Q: The target is a phage tail assembly chaperone from Pseudomonas: MAKFTIAQDPTFTKKVKIPRIGRDPVEVGFTFKYRTQSEVADLISKWGKRRQEVAEKVGEPELVETVRARLDLEGSELLEIVEAWEFDDELCHASAVALCESVQGLFARISADYFDALKAERLGN

The starting binder is a nanobody: QVQLQESGGGLVQAGGSLRLSCTYSGQLLGFLFAGWFRQAPGKERETVATIVLLIGDTQYADAVKGRFTISRDNAKDTVYLEMNSLKPEDTAVYYCASLYNPSNPDKAANWGQGTQVTVSS

This is the structural model for those sequences.
């Protein structure tokens, strides 16, 4: 008789729709890191604390400096949830930042898709 | 430039209901928490309800539990406060805020301008 385990697989895959200027979006495969509910809560708390620390350091900067700080944060956070992707670019901090910079709001979309997928409430997506 | 805009306040009779809305725009650092706060005349601003935007988890002040509901619509960048069974002591200016930590509202990232809620007896 096969044993059943409570532990989930360490990763899962999902297509992410990447918008393109003046062309149809493309769907790109991402391999995401699985997280338990406790690990999700820890991750989100860590992200909140990091944002507060950056805001306190930066103060009242020029607009471009604020945007750069946000993209640097988002690139790091993307690496915390993504293990692999189907872009030709190597997955690293620089390419994660470049992806987030390429489409306004893309990090927010990817992270929302990630956390929604962890709830296992999506069927047939 | 980050902007938070409240709407939906007004005058209602005790026992009545109101729904407040808060729309977020121009957020530069991507905030993960939102909340509703209130300040009655002569009192300190107090937490009413908070929400974790990405996962939907909520917390409420004891005075409003069972009567108020915070919710979000991330597609519209909007957070709501549904207020039922209103009492005169709920009279206050209600503010929405983006937060780094819902347990420490004094370090909120941004505040709205506020919307007046008046509950008549």
């Amino acid at each position: 008789m096969a044993k059943f385990t409570i532990a989930q697989d360490p990763t899962f895959t999902k297509k992410v729709k990447i918008p393109r200027i003046g062309r149809d979006p493309v769907e790109v495969g991402f391999t995401f890191k699985y997280r338990t509910q406790s690990e999700v809560a820890d991750l989100i708390s860590k992200w909140g604390k990091r944002r507060q620390e950056v805001a306190e350091k930066v103060g009242e900067p020029e607009l471009v400096e604020t945007v750069r700080a946000r993209l640097d944060l988002e690139g790091s956070e993307l690496l915390e949830i993504v293990e692999a992707w189907e872009f030709d670019d190597e997955l690293c901090h620089a390419s994660a930042v470049a992806l987030c910079e390429s489409v306004q709001g893309l990090f927010a979309r990817i992270s929302a898709d990630y956390f929604d997928a962890l709830k296992a409430e999506r069927l047939g997506n | 430039q980050v902007q938070l805009q409240e709407s939906g306040g007004g005058l209602v009779q005790a026992g009545g209901s109101l729904r407040l809305s808060c729309t977020y725009s121009g957020q530069l650092l991507g905030f993960l928490f939102a909340g509703w706060f209130r300040q009655a005349p002569g009192k300190e601003r107090e937490t009413v309800a908070t929400i974790v935007l990405l996962i939907g988890d909520t917390q409420y002040a004891d005075a409003v539990k069972g009567r108020f509901t915070i919710s979000r619509d991330n597609a519209k960048d909007t957070v709501y406060l549904e207020m039922n069974s209103l009492k005169p002591e709920d009279t206050a200016v209600y503010y929405c805020a983006s937060l780094y930590n819902p347990s420490n509202p004094d370090k909120a990232a941004n505040w709205g301008q506020g919307t007046q809620v008046t509950v008549s007896s």

Where do they meet?

A: On a mostly helical surface. The binder's CDR1 and CDR2 loops cover the target's hydrophobic Ile44, Trp47 and Phe115, while CDR1 and CDR3 meet its polar Arg51 and Gln52. Numbering is sequential along each chain, with no antibody scheme. All structures and binding outcomes here are computed predictions, not measurements.

Q: What is the verdict on Phe33→Tyr, Gly56→Asp and Asn101→Gln together: tighter, looser or the same?

A: Tighter, by prediction, so this becomes the working design. In CDR1, Tyr33 rests on target Ile44 as phenylalanine did. Positions 56 and 101 had no lasting contacts. Now Asp56 in CDR2 forms a salt bridge with target Lys119, and the longer Gln101 in CDR3 lies against target Lys49 and hydrogen-bonds to Gln52. Binder Arg72 also loses its like-charge encounter with Lys119. No single mutation can take the credit.

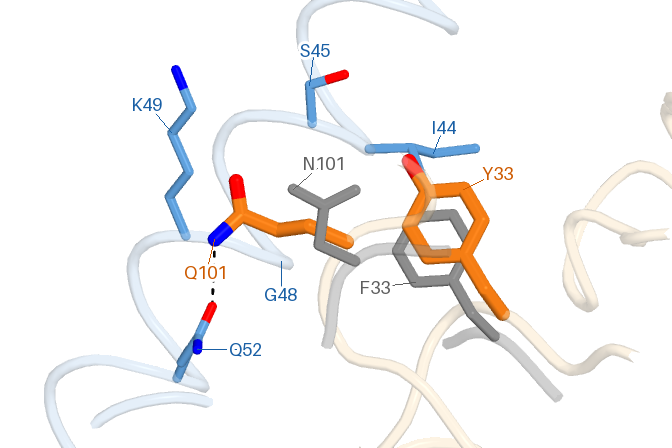
Asn101→Gln and Phe33→Tyr with target Ile44, Lys49 and Gln52, showing old side chains in gray, new ones in orange and target residues in blue. In every panel, a dashed line is a polar contact in that particular model; the description keeps to bonds found in a majority of the models.

Q: Would you expect Leu28→Met to loosen the hold?

A: No, the predicted hold is about unchanged, and leucine stays. In the working design this CDR1 leucine has no persistent contact, and methionine only grazes target Arg70.

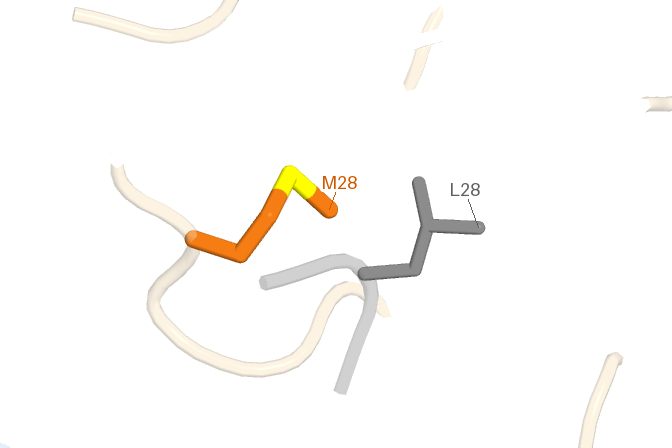
Leu28→Met, with the old binder laid onto the new pose.

Q: Should I worry that Gly30→Tyr, Leu32→Gln and Lys107→Asn might wreck binding?

A: Yes, binding is predicted to worsen sharply, with no reliable placement of the binder. Leu32 in CDR1 sat against target Ile44, Trp47 and Arg51, a largely greasy patch that probably suits polar glutamine poorly. Gly30 only brushed target Arg51, and Lys107 target Gln52, but their replacements may share the blame.

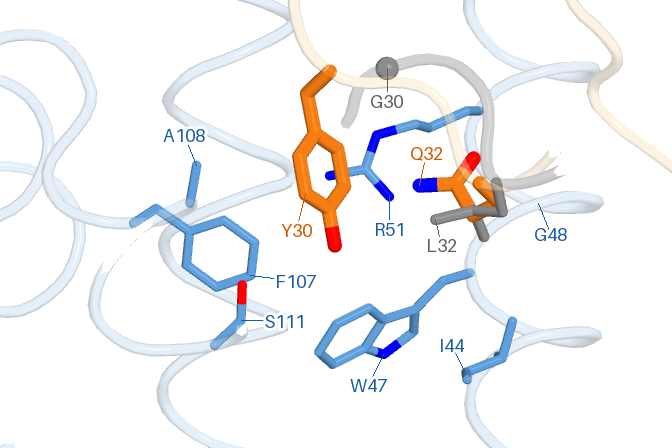
Leu32→Gln and Gly30→Tyr with target Ile44, Trp47 and Arg51.

Q: Does Tyr100→Val retain, exceed or fall short of the working design's binding?

A: It falls far short in the prediction, leaving no trustworthy pose. The CDR3 tyrosine lay across target Arg51, Gln52 and Ala55, and valine is probably too short to cover that stretch of helix.

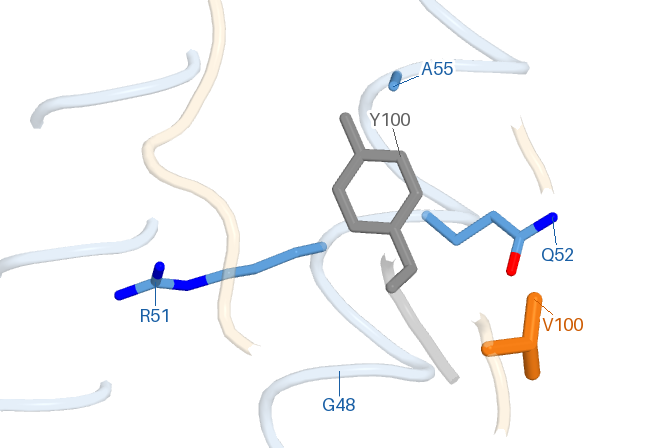
Tyr100→Val with target Arg51, Gln52 and Ala55.

Q: Tighter, looser or the same with Leu32→Pro, Leu54→Ala and Gln101→Asn?

A: Much looser, as modelled, and the pose is uncertain. Leu32 covered target Ile44, Trp47 and Arg51, Leu54 in CDR2 met Trp47 and Phe115, and Gln101 reached Lys49 and Gln52. Every replacement is smaller, so lost contact is plausible at each position.

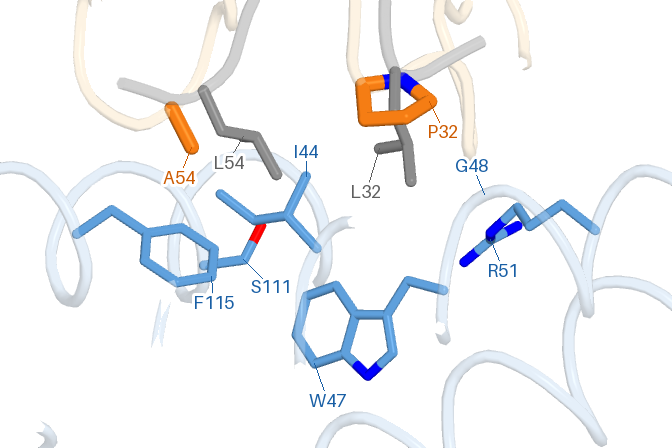
Leu54→Ala and Leu32→Pro with target Ile44, Trp47 and Phe115.

Q: Would Phe31→Tyr, Leu32→Gln and Asp56→Leu weaken the grip?

A: Yes, the predicted grip is far weaker, with no dependable pose. Phe31 in CDR1 only skimmed target Arg51. The other mutations put a polar group by target Trp47 and remove the charge paired with Lys119, and either could be costly.

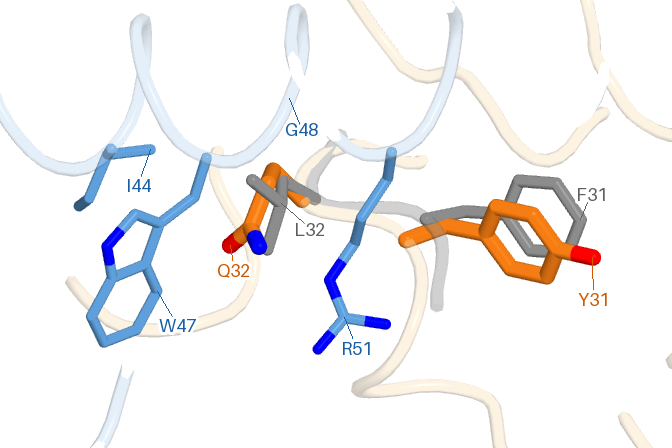
Leu32→Gln and Phe31→Tyr with target Ile44, Trp47 and Arg51.

Q: Is there reason to fear Leu29→Phe, Ile55→Thr and Tyr100→Pro?

A: Yes, predicted binding drops steeply, and no convincing complex emerges. Leu29 in CDR1 lightly touched target Arg51, while Ile55 in CDR2 nestled against target Val40, Ile44 and Phe115. Threonine offers less hydrophobic surface there, and proline removes Tyr100's ring, but the effects cannot be separated.

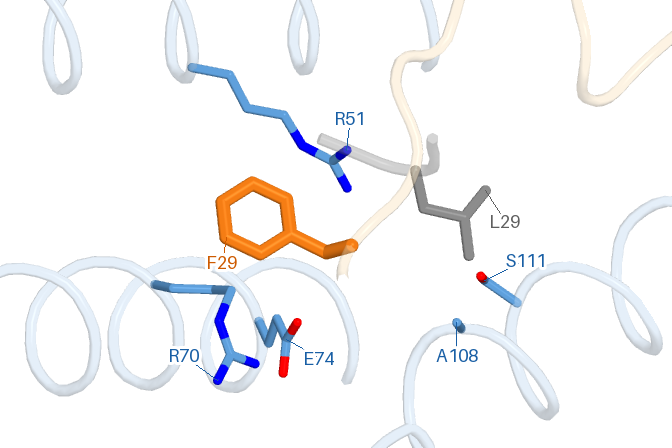
Leu29→Phe laid onto the earlier pose, with target Arg51 and Arg70.

Q: How does Tyr100→Met compare with the working design?

A: It is predicted to fall far short, without a credible pose. Methionine is long and hydrophobic, but its flexible chain apparently cannot replace a flat ring against target Arg51, Gln52 and Ala55.

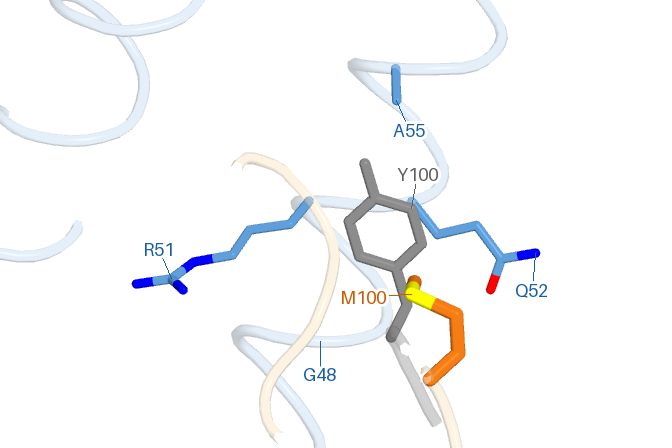
Tyr100→Met with target Arg51, Gln52 and Ala55.

Q: What is the verdict on Tyr100→Thr?

A: Looser, in the model. Threonine merely brushes target Gln52, and the binder shifts. Its Leu28 gains target Val54 and Ala69, and Leu29 settles on Arg51, but Ile55 leaves Val40 and Gln101 loses its hydrogen bond to Gln52. The contacts don't explain why threonine costs less than the similarly sized valine.

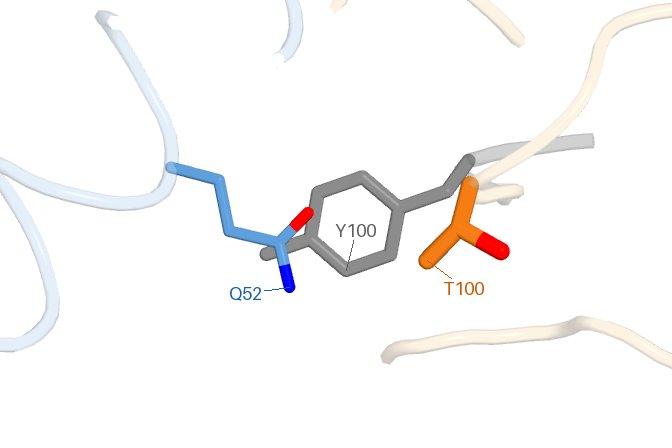
Tyr100→Thr with target Gln52, the old binder laid onto the new pose.

Q: Would you expect Gly30→Ser to loosen the hold?

A: No, it is predicted to tighten it, and Ser30 joins the working design. Glycine only grazed target Arg51, whereas serine hydrogen-bonds to it through the backbone, although binder Leu54 loses target Trp47. Gly30 made such a bond in the starting design, so the less flexible serine may simply steady CDR1.

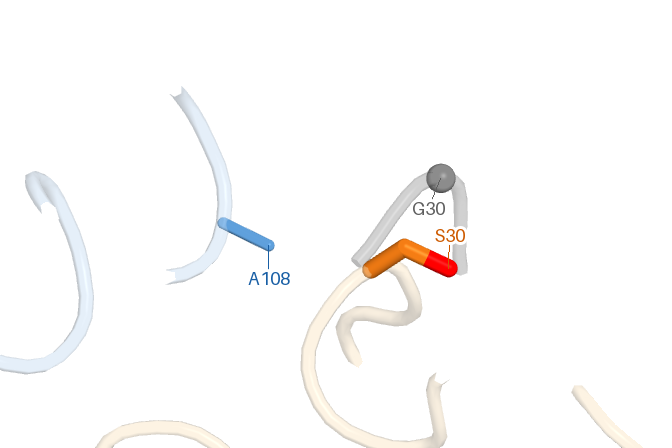
Gly30→Ser with target Ala108, the old binder laid onto the new pose.

Q: Should I worry about Phe31→Tyr alone?

A: Yes, binding is predicted to worsen. Phenylalanine's faint contact with target Arg51 disappears, and tyrosine finds no lasting partner. So small a change in contacts hardly explains the result.

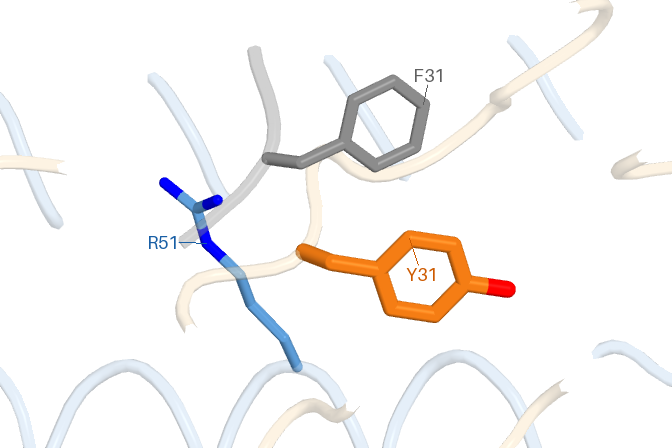
Phe31→Tyr with target Arg51.

Q: Does a design with Tyr33→Ala, Val52→Met and Leu54→Phe keep pace with the working design?

A: It falls far short, by prediction, and its placement is unreliable. Tyr33 and CDR2's Val52 both leaned on target Ile44, and Leu54 on target Ala112 and Phe115. Removing one ring while enlarging the other side chains may spoil the fit, though all remain nonpolar.

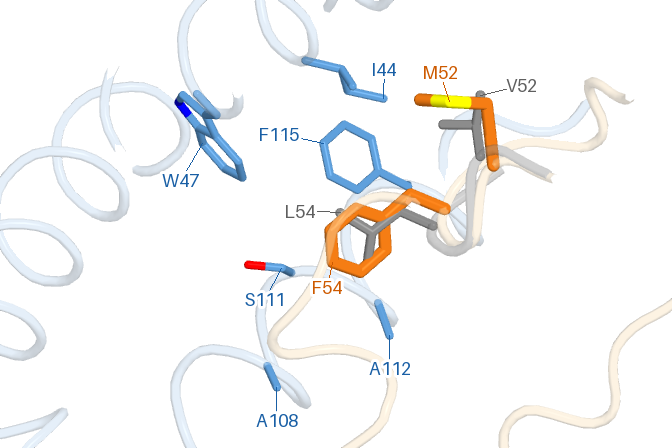
Leu54→Phe and Val52→Met with target Ile44, Ala112 and Phe115.

Q: Tighter, looser or the same with Tyr100→His?

A: Much looser, as computed. Histidine keeps target Gln52 but loses Arg51 and Ala55. Its smaller, more polar ring suggests that tyrosine's breadth matters as well as its flatness.

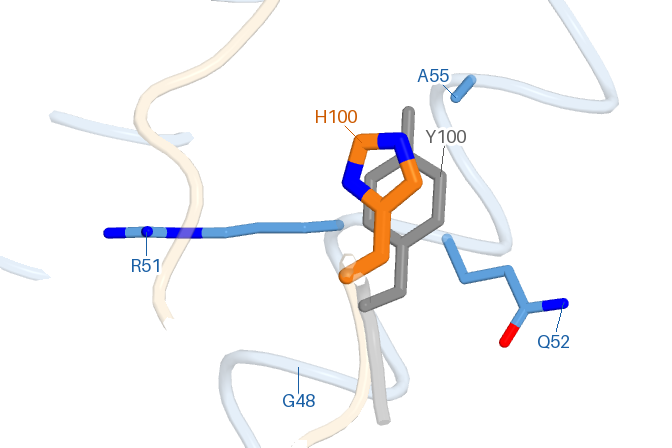
Tyr100→His with target Arg51, Gln52 and Ala55.

Q: Would Leu29→Pro, Asp56→Ser and Tyr100→Glu loosen the hold?

A: Yes, greatly, in a prediction that gives no reliable pose. In the current working design, Leu29 only skims target Ala108 and Ala112, and Asp56 just reaches Lys119. Glutamate could in principle pair with target Arg51, but losing Tyr100 is the likeliest problem, given the single mutations there.

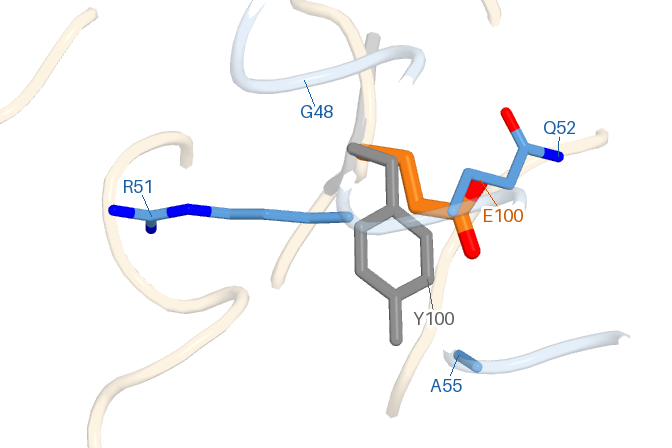
Tyr100→Glu laid onto the earlier pose, with target Arg51, Gln52 and Ala55.

Q: Might Leu32→Pro alone wreck binding?

A: Yes, binding is predicted to worsen greatly. Leucine pressed against target Trp47 and Arg51, while proline only brushes Ile44, Gly48 and Arg51. It has less reach and may also distort CDR1.

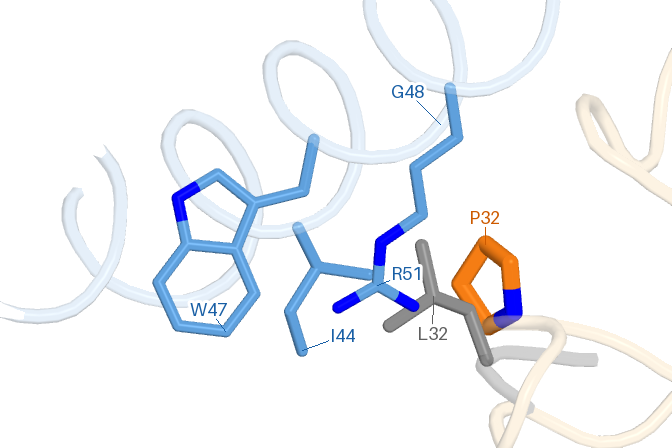
Leu32→Pro with target Ile44, Trp47, Gly48 and Arg51.

Q: Does Leu29→Phe alone retain, exceed or fall short of the working design's binding?

A: It is predicted to exceed it, and Phe29 is carried forward. Leucine only grazed target Ala108 and Ala112. The pose shifts, and phenylalanine lodges against target Arg51, Val54, Arg70 and Leu73, where hydrophobic side chains and arginine stems plausibly suit a ring. Binder Leu28 also gains target Val54, Ala55 and Val58. The earlier loss with Phe29 therefore probably came from the accompanying mutations.

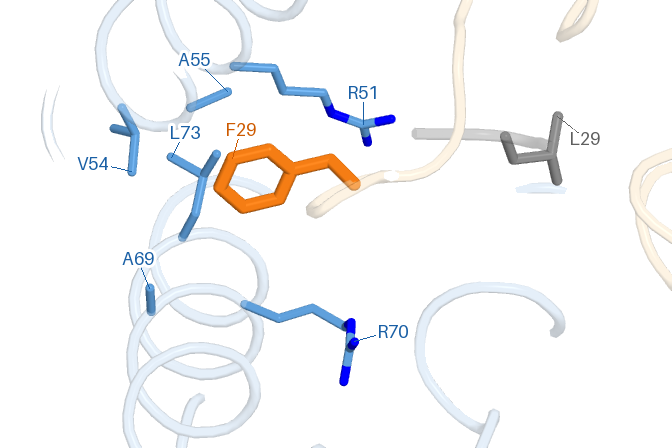
Leu29→Phe with target Arg51, Val54, Arg70 and Leu73, the old binder laid onto the new pose.

Q: What is the verdict on Leu28→Met in this setting?

A: About the same predicted binding, so leucine stays. Methionine keeps target Ala55, Val58 and Thr66 but drops Val54, and binder Tyr100 loses Ala55. Either hydrophobic side chain seems adequate.

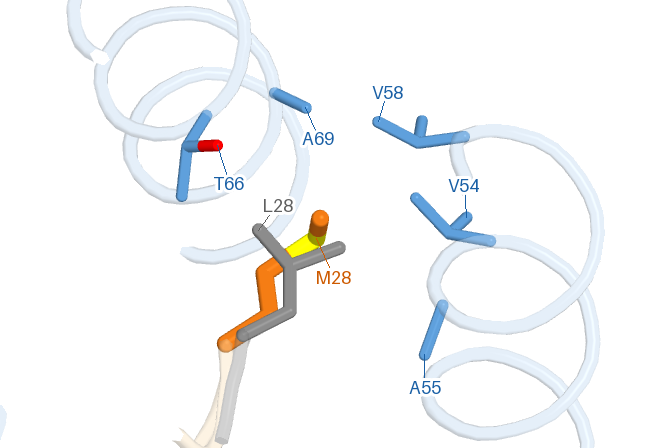
Leu28→Met with target Val54, Ala55, Val58 and Thr66.

Q: Which design is best overall?

A: The one carrying Leu29→Phe, Gly30→Ser, Phe33→Tyr, Gly56→Asp and Asn101→Gln. It has a confidently modelled interface and is predicted to bind far better than the start: QVQLQESGGGLVQAGGSLRLSCTYSGQLFSFLYAGWFRQAPGKERETVATIVLLIDDTQYADAVKGRFTISRDNAKDTVYLEMNSLKPEDTAVYYCASLYQPSNPDKAANWGQGTQVTVSS

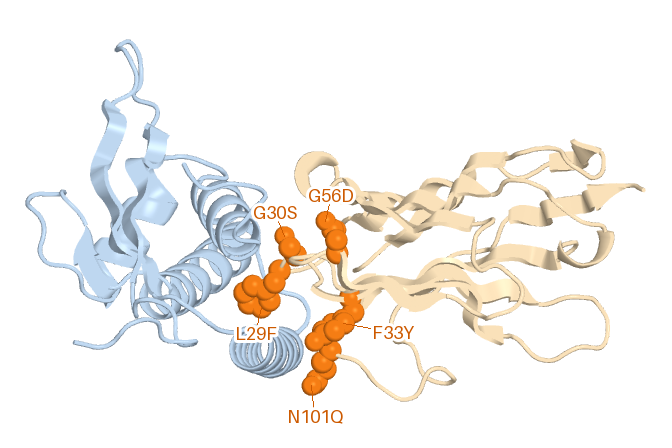
The final complex, with the target pale blue, the binder pale orange and side chains that differ from the start as orange spheres.

Q: What does this target want from a binder?

A: The predictions favor broad rings on either side of target Arg51: binder Tyr100 over Gly48, Gln52 and Ala55, and Phe29 toward Val54, Arg70 and Leu73. They favor hydrophobic cover around target Ile44, Trp47 and Phe115, supplied by binder Leu32, Tyr33, Val52, Leu54 and Ile55, although only Leu32 is tested alone. Binder position 28 accepts leucine or methionine.

Among polar residues, they favor binder Ser30, whose backbone bonds to target Arg51. Asp56 opposite target Lys119 and Gln101 beside target Lys49 have support only as a group with Tyr33, and binder Arg72 is again near the like-charged Lys119 in the final model.

They argue against smaller or more flexible replacements for Tyr100, against proline and possibly glutamine at binder position 32, and against tyrosine at 31.